The binder covered a surface of a putative pterin-4-alpha-carbinolamine dehydratase from Pseudomonadota where an exposed strand edge ran beside a helix. The strand offered backbone hydrogen bonds, and the side chains around it were a mixture of aromatic, small nonpolar and polar groups.

Target sequence: MTTDTDLASKTCLPCQGGIAPLGLDEARRMMGQLDGWSLSETGTAITRRFAFKGFAKAVETANLAAWLGNKQGHHPDIAFGWGYCAVTFTTHEAGGLTENDFICAARLDALMA

Starting binder sequence: GEKEYEFELKSLGDDGEWEVKVPKAILENEELREAYDKFLDKLKEYAEESNLEIIEYEDEDNIIVELRKKDDQ

Predicted structure:
């Protein structure tokens, strides 16, 4: 079901100083638009661990996530190794999560589908 | 097991700079070394597209690759 807040169709806005992070309740609601992502214990980051059989797909996924971050102007932390790639979005200037984090997560999911 | 061969890209802010940490242990495995070479090639492509430079150095256990802004020129 498409929602009124179809995240994958949105474009990240520039993160300038003064932006406040989403409250935990709002972040949890936005998590409902994602599948496979985890909210950090402090509610300040979201992470998805993609699993693969080998290293090549992990590298490809890391490169895709980096490319996406560059295109959206919103860059993730990425950890990858044999059989996995973990991508974490957070907004450094906000000290937590913003809508950009969820937009980028949804876009990455769409690219990986 | 997976962490001993974990590549880590840490964003240094919201402006596209990254610190990439690569365990030296990958040099002992031909398949991982080959993948590292391909990964580095892709990083060079991304740095060029983003007007970033690549700076490579190492510590005792890791190869460190930084993507940093060129605008100091």

All structures were computed rather than measured, as was every verdict on whether a mutation strengthened binding, weakened it or left it alone.

In the starting model, the first strand of the 73-residue binder paired with the target's strand, F7 bonding to target F80 and L9 to target I78 through their backbones. The binder's second strand placed W18 against target A66 and H75, and its second helix lay along the target's helix. Each trial mutated the best binder so far, called the baseline.

Trial 1, S11→P + Y46→F, was predicted to improve binding greatly. On the first strand, serine's backbone hydrogen bond to target D77 gave way to proline packing against target H75, P76 and D77. On the second helix, phenylalanine lost tyrosine's bond to the target N63 backbone, but kept target W67 and added A66. Binder W18 also gained target N70 and I78. Closer nonpolar packing may have outweighed the lost bonds, though neither mutation could be credited alone. Both entered the baseline.

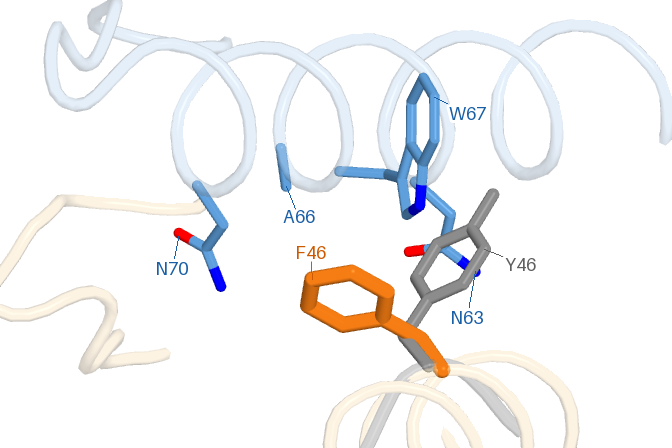
Y46→F beside target N63, A66, W67 and N70, with the old side chain gray, the new one orange and target residues blue. Each close-up shows one of several predicted models, with close polar atoms joined by dashes; only those that persist from model to model count as bonds in the text.

In trial 2, Y5→I + F46→L underperformed the baseline in silico. Loop position 5 only grazed the target with either side chain, while leucine retained target A66 and W67 and reached N70. These contacts did not explain the decline.

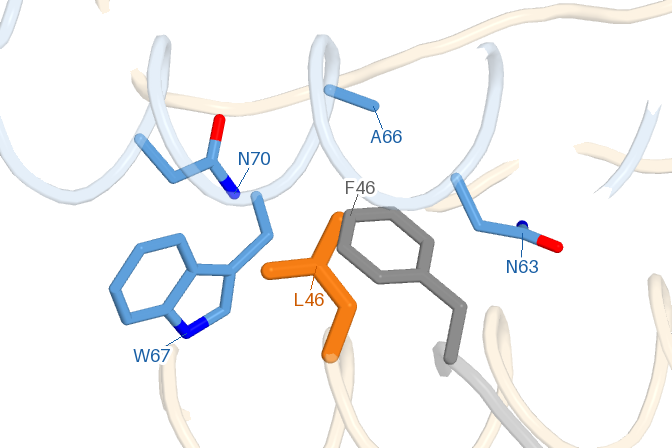
F46→L with target N63, A66, W67 and N70.

Trial 3, L9→M + P11→S + W18→F, was predicted to impair binding severely. The mutant could not be placed reliably on the target, so its contacts were unknown. The original residues had together covered target H75 through I78, and phenylalanine lacks the ring NH that lets tryptophan donate a hydrogen bond to a partner such as target N70. Any of the three changes could have contributed.

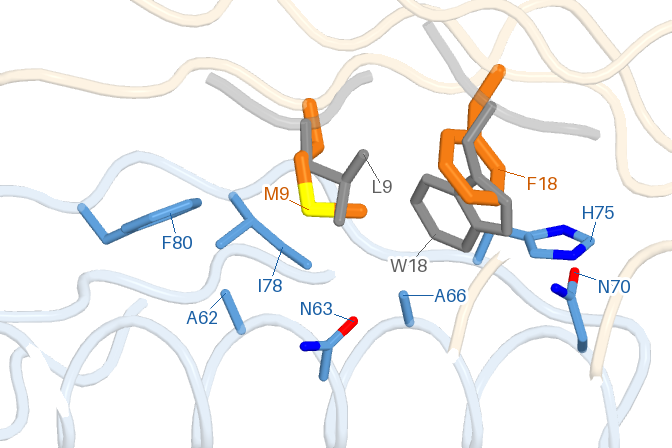
L9→M + W18→F near target A66, N70, H75 and I78.

E4→Y + E6→W + F7→I, in trial 4, underperformed by a wide margin in silico. In the baseline, E4 had rested on target W82, E6 had hydrogen-bonded to target Y84, and F7 had lain against target F55 and F80. No dependable model of the new complex emerged to show which interaction had suffered.

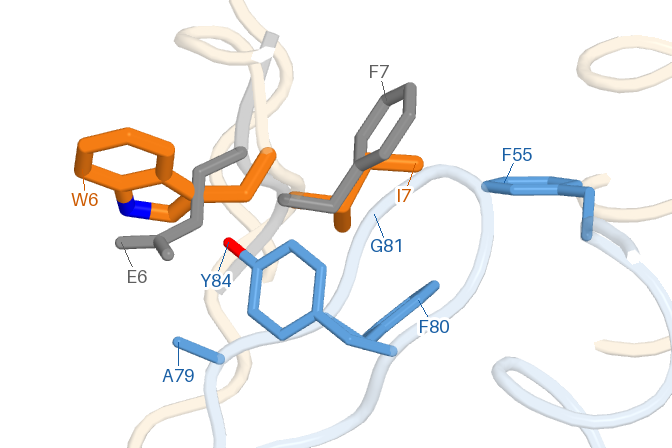
E6→W + F7→I near target F55, A79, F80 and Y84.

Trial 5 introduced Y5→F + E6→F, and predicted binding fell sharply. The binder's placement was again uncertain. Phenylalanine could not reproduce glutamate's side-chain hydrogen bond to target Y84, and together with trial 4 this hinted that position 6 was ill suited to an aromatic ring, although neither trial changed it alone.

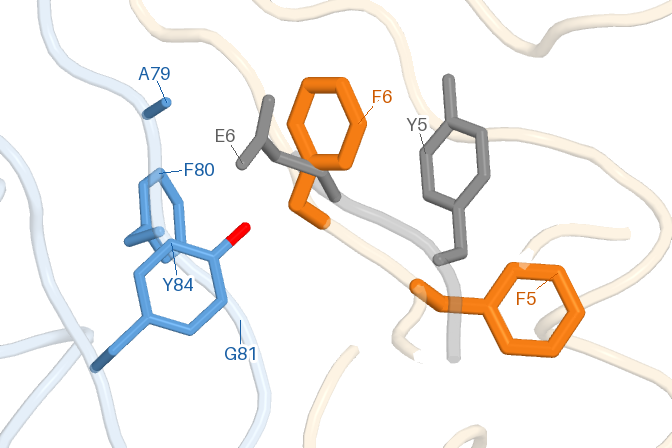
Y5→F + E6→F with target A79, F80, G81 and Y84.

In trial 6, E8→I + F46→I left predicted binding about the same. Position 8 remained at the margin of the interface. Isoleucine at 46 held target W67 but lost A66, while elsewhere gains such as binder L9 on target F80 may have offset the contacts lost by binder K42. Neither mutation was kept.

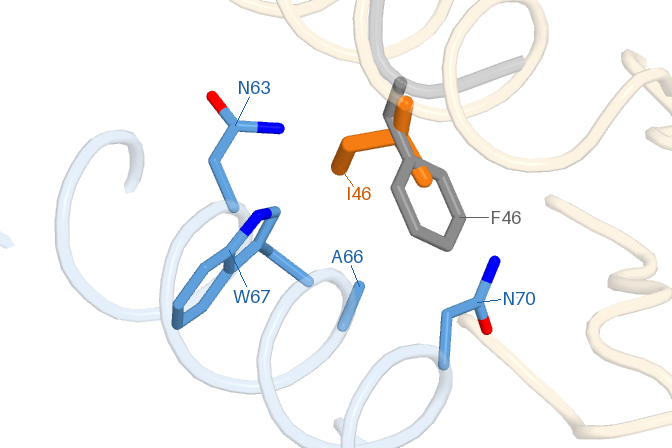
F46→I beside target N63, A66, W67 and N70.

Trial 7, E4→M + P11→Y, strongly underperformed in silico. Methionine did not maintain glutamate's contact with target W82, and tyrosine touched only target H75 where proline had also met P76 and D77. The compact proline probably fitted this stretch better, but the loss at position 4 could have shared the blame.

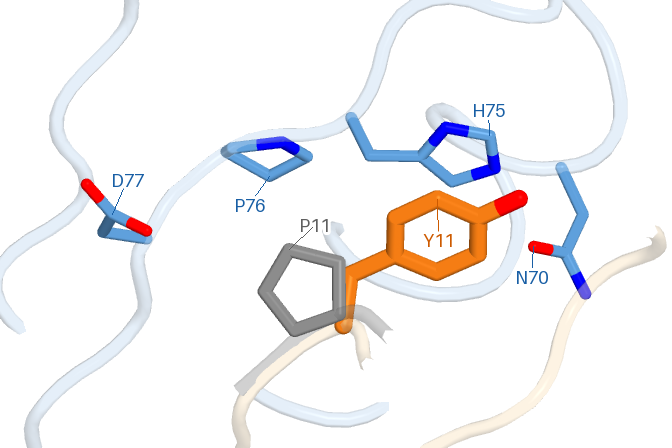
P11→Y with target N70, H75, P76 and D77.

F7→L, alone in trial 8, was predicted to impair binding greatly. Leucine preserved both the backbone pairing and the packing with target F80 but no longer reached target F55. Hydrogen bonds from binder G16 and K42 to the target's helix also disappeared. In this background, the smaller side chain apparently could not span the two target rings.

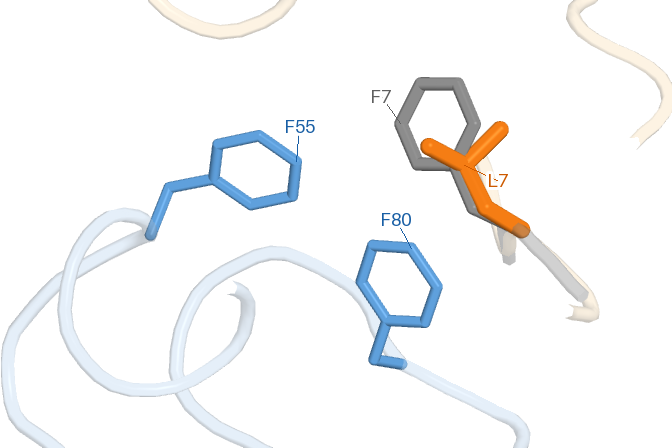
F7→L beside target F55 and F80.

Trial 9, E2→P, outperformed the baseline in silico. Glutamate had made no lasting contact, and proline merely brushed target W82, but neighbouring binder K3 now settled against that tryptophan. Proline restricts the backbone and may have steadied the N-terminal loop. The mutation was carried forward.

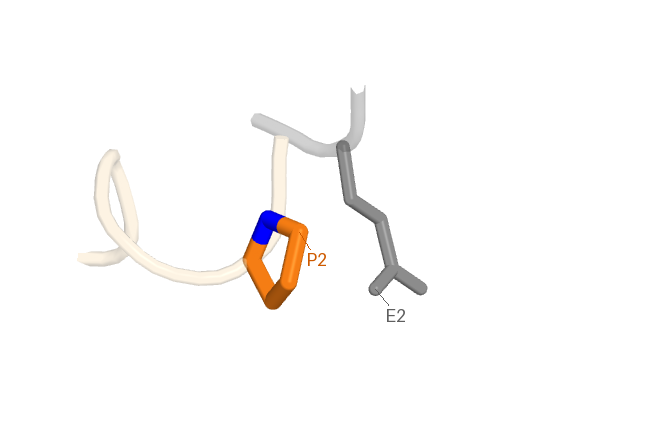
E2→P, with no target residue near enough to be drawn.

In trial 10, L9→Y caused a large drop in predicted binding. Tyrosine kept the interactions with target I78 and added packing against target F80 and a hydrogen bond to target N63. However, binder K3 and A35 left target W82, and binder P11 left target P76. Accommodating the larger ring among these neighbours may have cost more than it gained locally.

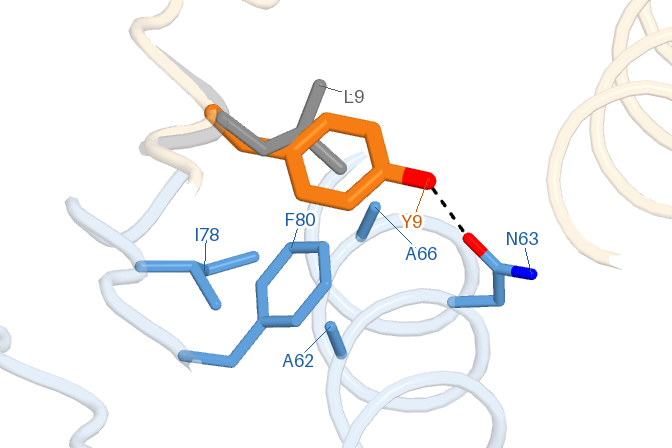
L9→Y among target A62, N63, A66, I78 and F80.

Trial 11 repeated F7→L on the baseline that now carried P2, and it underperformed heavily in silico. As before, leucine held target F80 and lost F55. This time binder K3, L32 and A35 all parted from target W82, suggesting a wider loosening at that end of the interface.

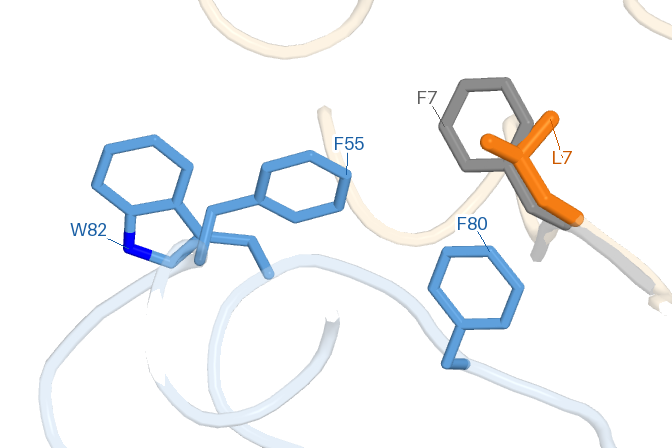
F7→L with target F55, F80 and W82.

Trial 12, F7→L + L32→D, was predicted to impair binding. Here leucine at 7 did reach target F55, so its reach depended on its surroundings. On the second helix, aspartate gave up the contact L32 had made with target W82, and binder A35 lost it too. A short, charged side chain was plausibly a poor partner for that ring, although the pair fell less far than F7→L alone.

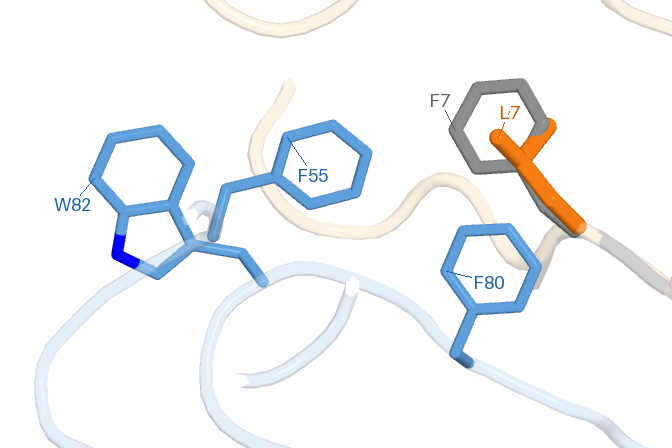
F7→L near target F55, F80 and W82.

With E8→V + W18→I + F46→I, trial 13 fell far below the baseline in silico and yielded no trustworthy arrangement of the two chains. Binder W18 had bridged target A66, H75, P76 and I78 while bonding to N70. Since similar mutations at 8 and 46 had been tolerated in trial 6, losing the tryptophan was the likeliest cause, though an unproven one.

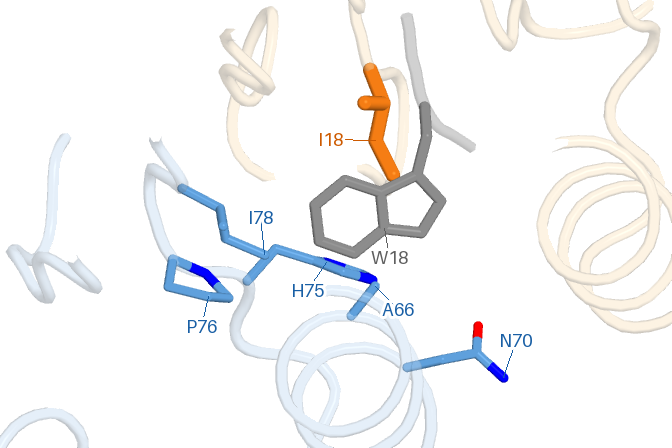
W18→I among target A66, N70, H75, P76 and I78.

Trial 14 combined F7→L + L9→Y and was predicted to weaken binding severely. Both residues that paired with the target's strand, at F80 and I78, had been replaced, and the resulting complex was too uncertain for contacts to be read. Shrinking one side chain was evidently not enough to compensate for enlarging the other.

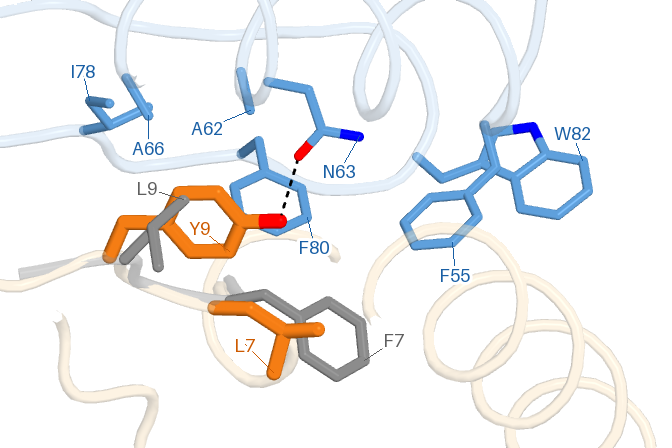
F7→L + L9→Y near target F55, N63, I78 and F80.

Trial 15 combined F7→L + E8→T + L9→Y and was predicted to improve binding. Leucine met both target F55 and F80, and threonine packed against target A79, which glutamate had only skimmed. Tyrosine lay against target A62, N63, A66, I78 and F80 and hydrogen-bonded to N63. Binder Y5 and I26 replaced K3 on target W82, while binder G16 and K42 lost their hydrogen bonds to the target.

Only E8→T separated this design from trial 14, so threonine made the difference in this background. Its branched side chain favors strand geometry and may have held its two neighbours where they could pack well. All three mutations joined the baseline.

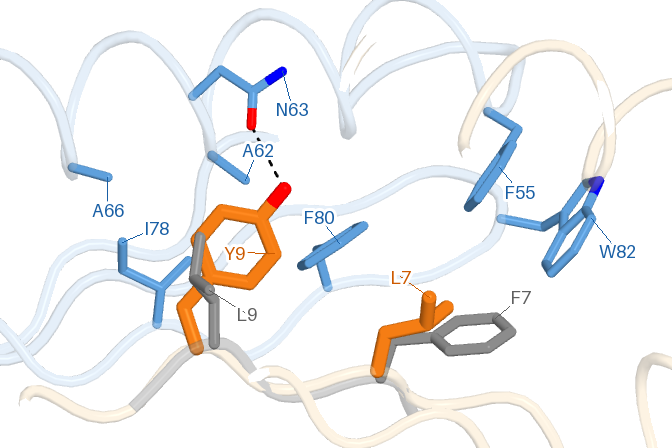
F7→L + L9→Y with target F55, A62, N63, A66, I78 and F80.

In trial 16, Y9→M + F46→Y greatly underperformed in silico. Methionine kept target I78 and F80 but lost tyrosine's hold on the target's helix, including the bond to N63. Tyrosine at 46 exchanged packing against target A66 and W67 for a hydrogen bond to N70, and binder Y5 and I26 left target W82. Both mutations removed packing against the helix, and either could have driven the decline.

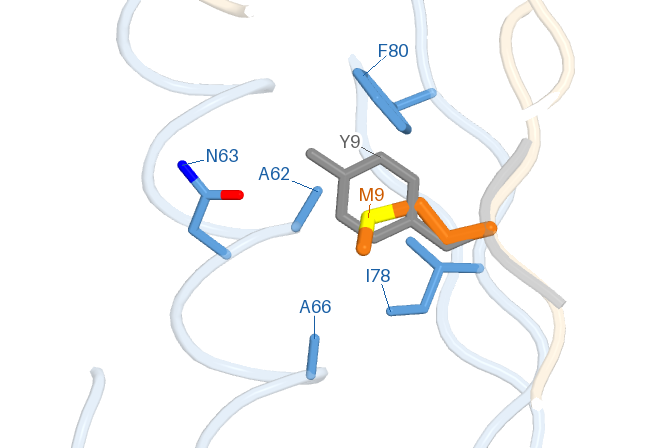
Y9→M among target A62, N63, A66, I78 and F80.

The best design was therefore that of trial 15, which carried E2→P + F7→L + E8→T + L9→Y + S11→P + Y46→F. It far outperformed the starting binder in silico, and its interface was modelled with confidence.

Final binder sequence: GPKEYELTYKPLGDDGEWEVKVPKAILENEELREAYDKFLDKLKEFAEESNLEIIEYEDEDNIIVELRKKDDQ

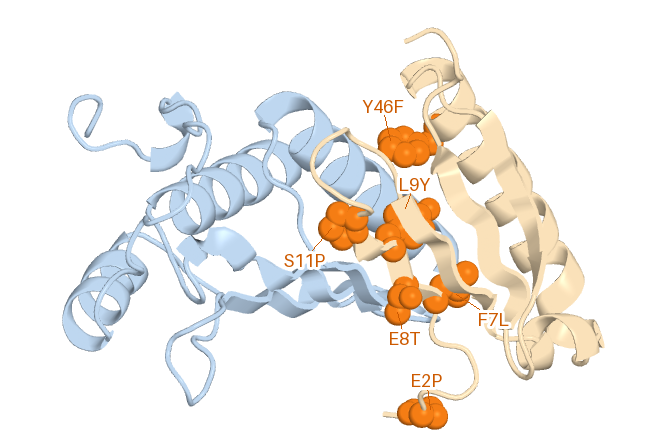
The whole final complex, with the target pale blue, the binder pale orange and side chains that differ from the start as orange spheres.

The predictions favored a binder strand paired with target I78 and F80, with side chains reaching across to the target's helix. Leucine at 7, threonine at 8 and tyrosine at 9 served best as a set. Around them, the favored binder had proline at 11 against the target H75 loop, tryptophan at 18 bonded to target N70, glutamate at 6 bonded to target Y84, and proline at 2 in the N-terminal loop. Nonpolar residues at binder positions 26, 32, 35 and 39 covered target W82, F55 and V59, while phenylalanine at 46 covered target A66 and W67.

The predictions argued against leucine at 7 or tyrosine at 9 outside the full set. Less certainly, because these mutations always came with others, they also disfavored replacing binder P11 or W18, an aromatic ring at 6, aspartate at 32, and leucine or tyrosine at 46.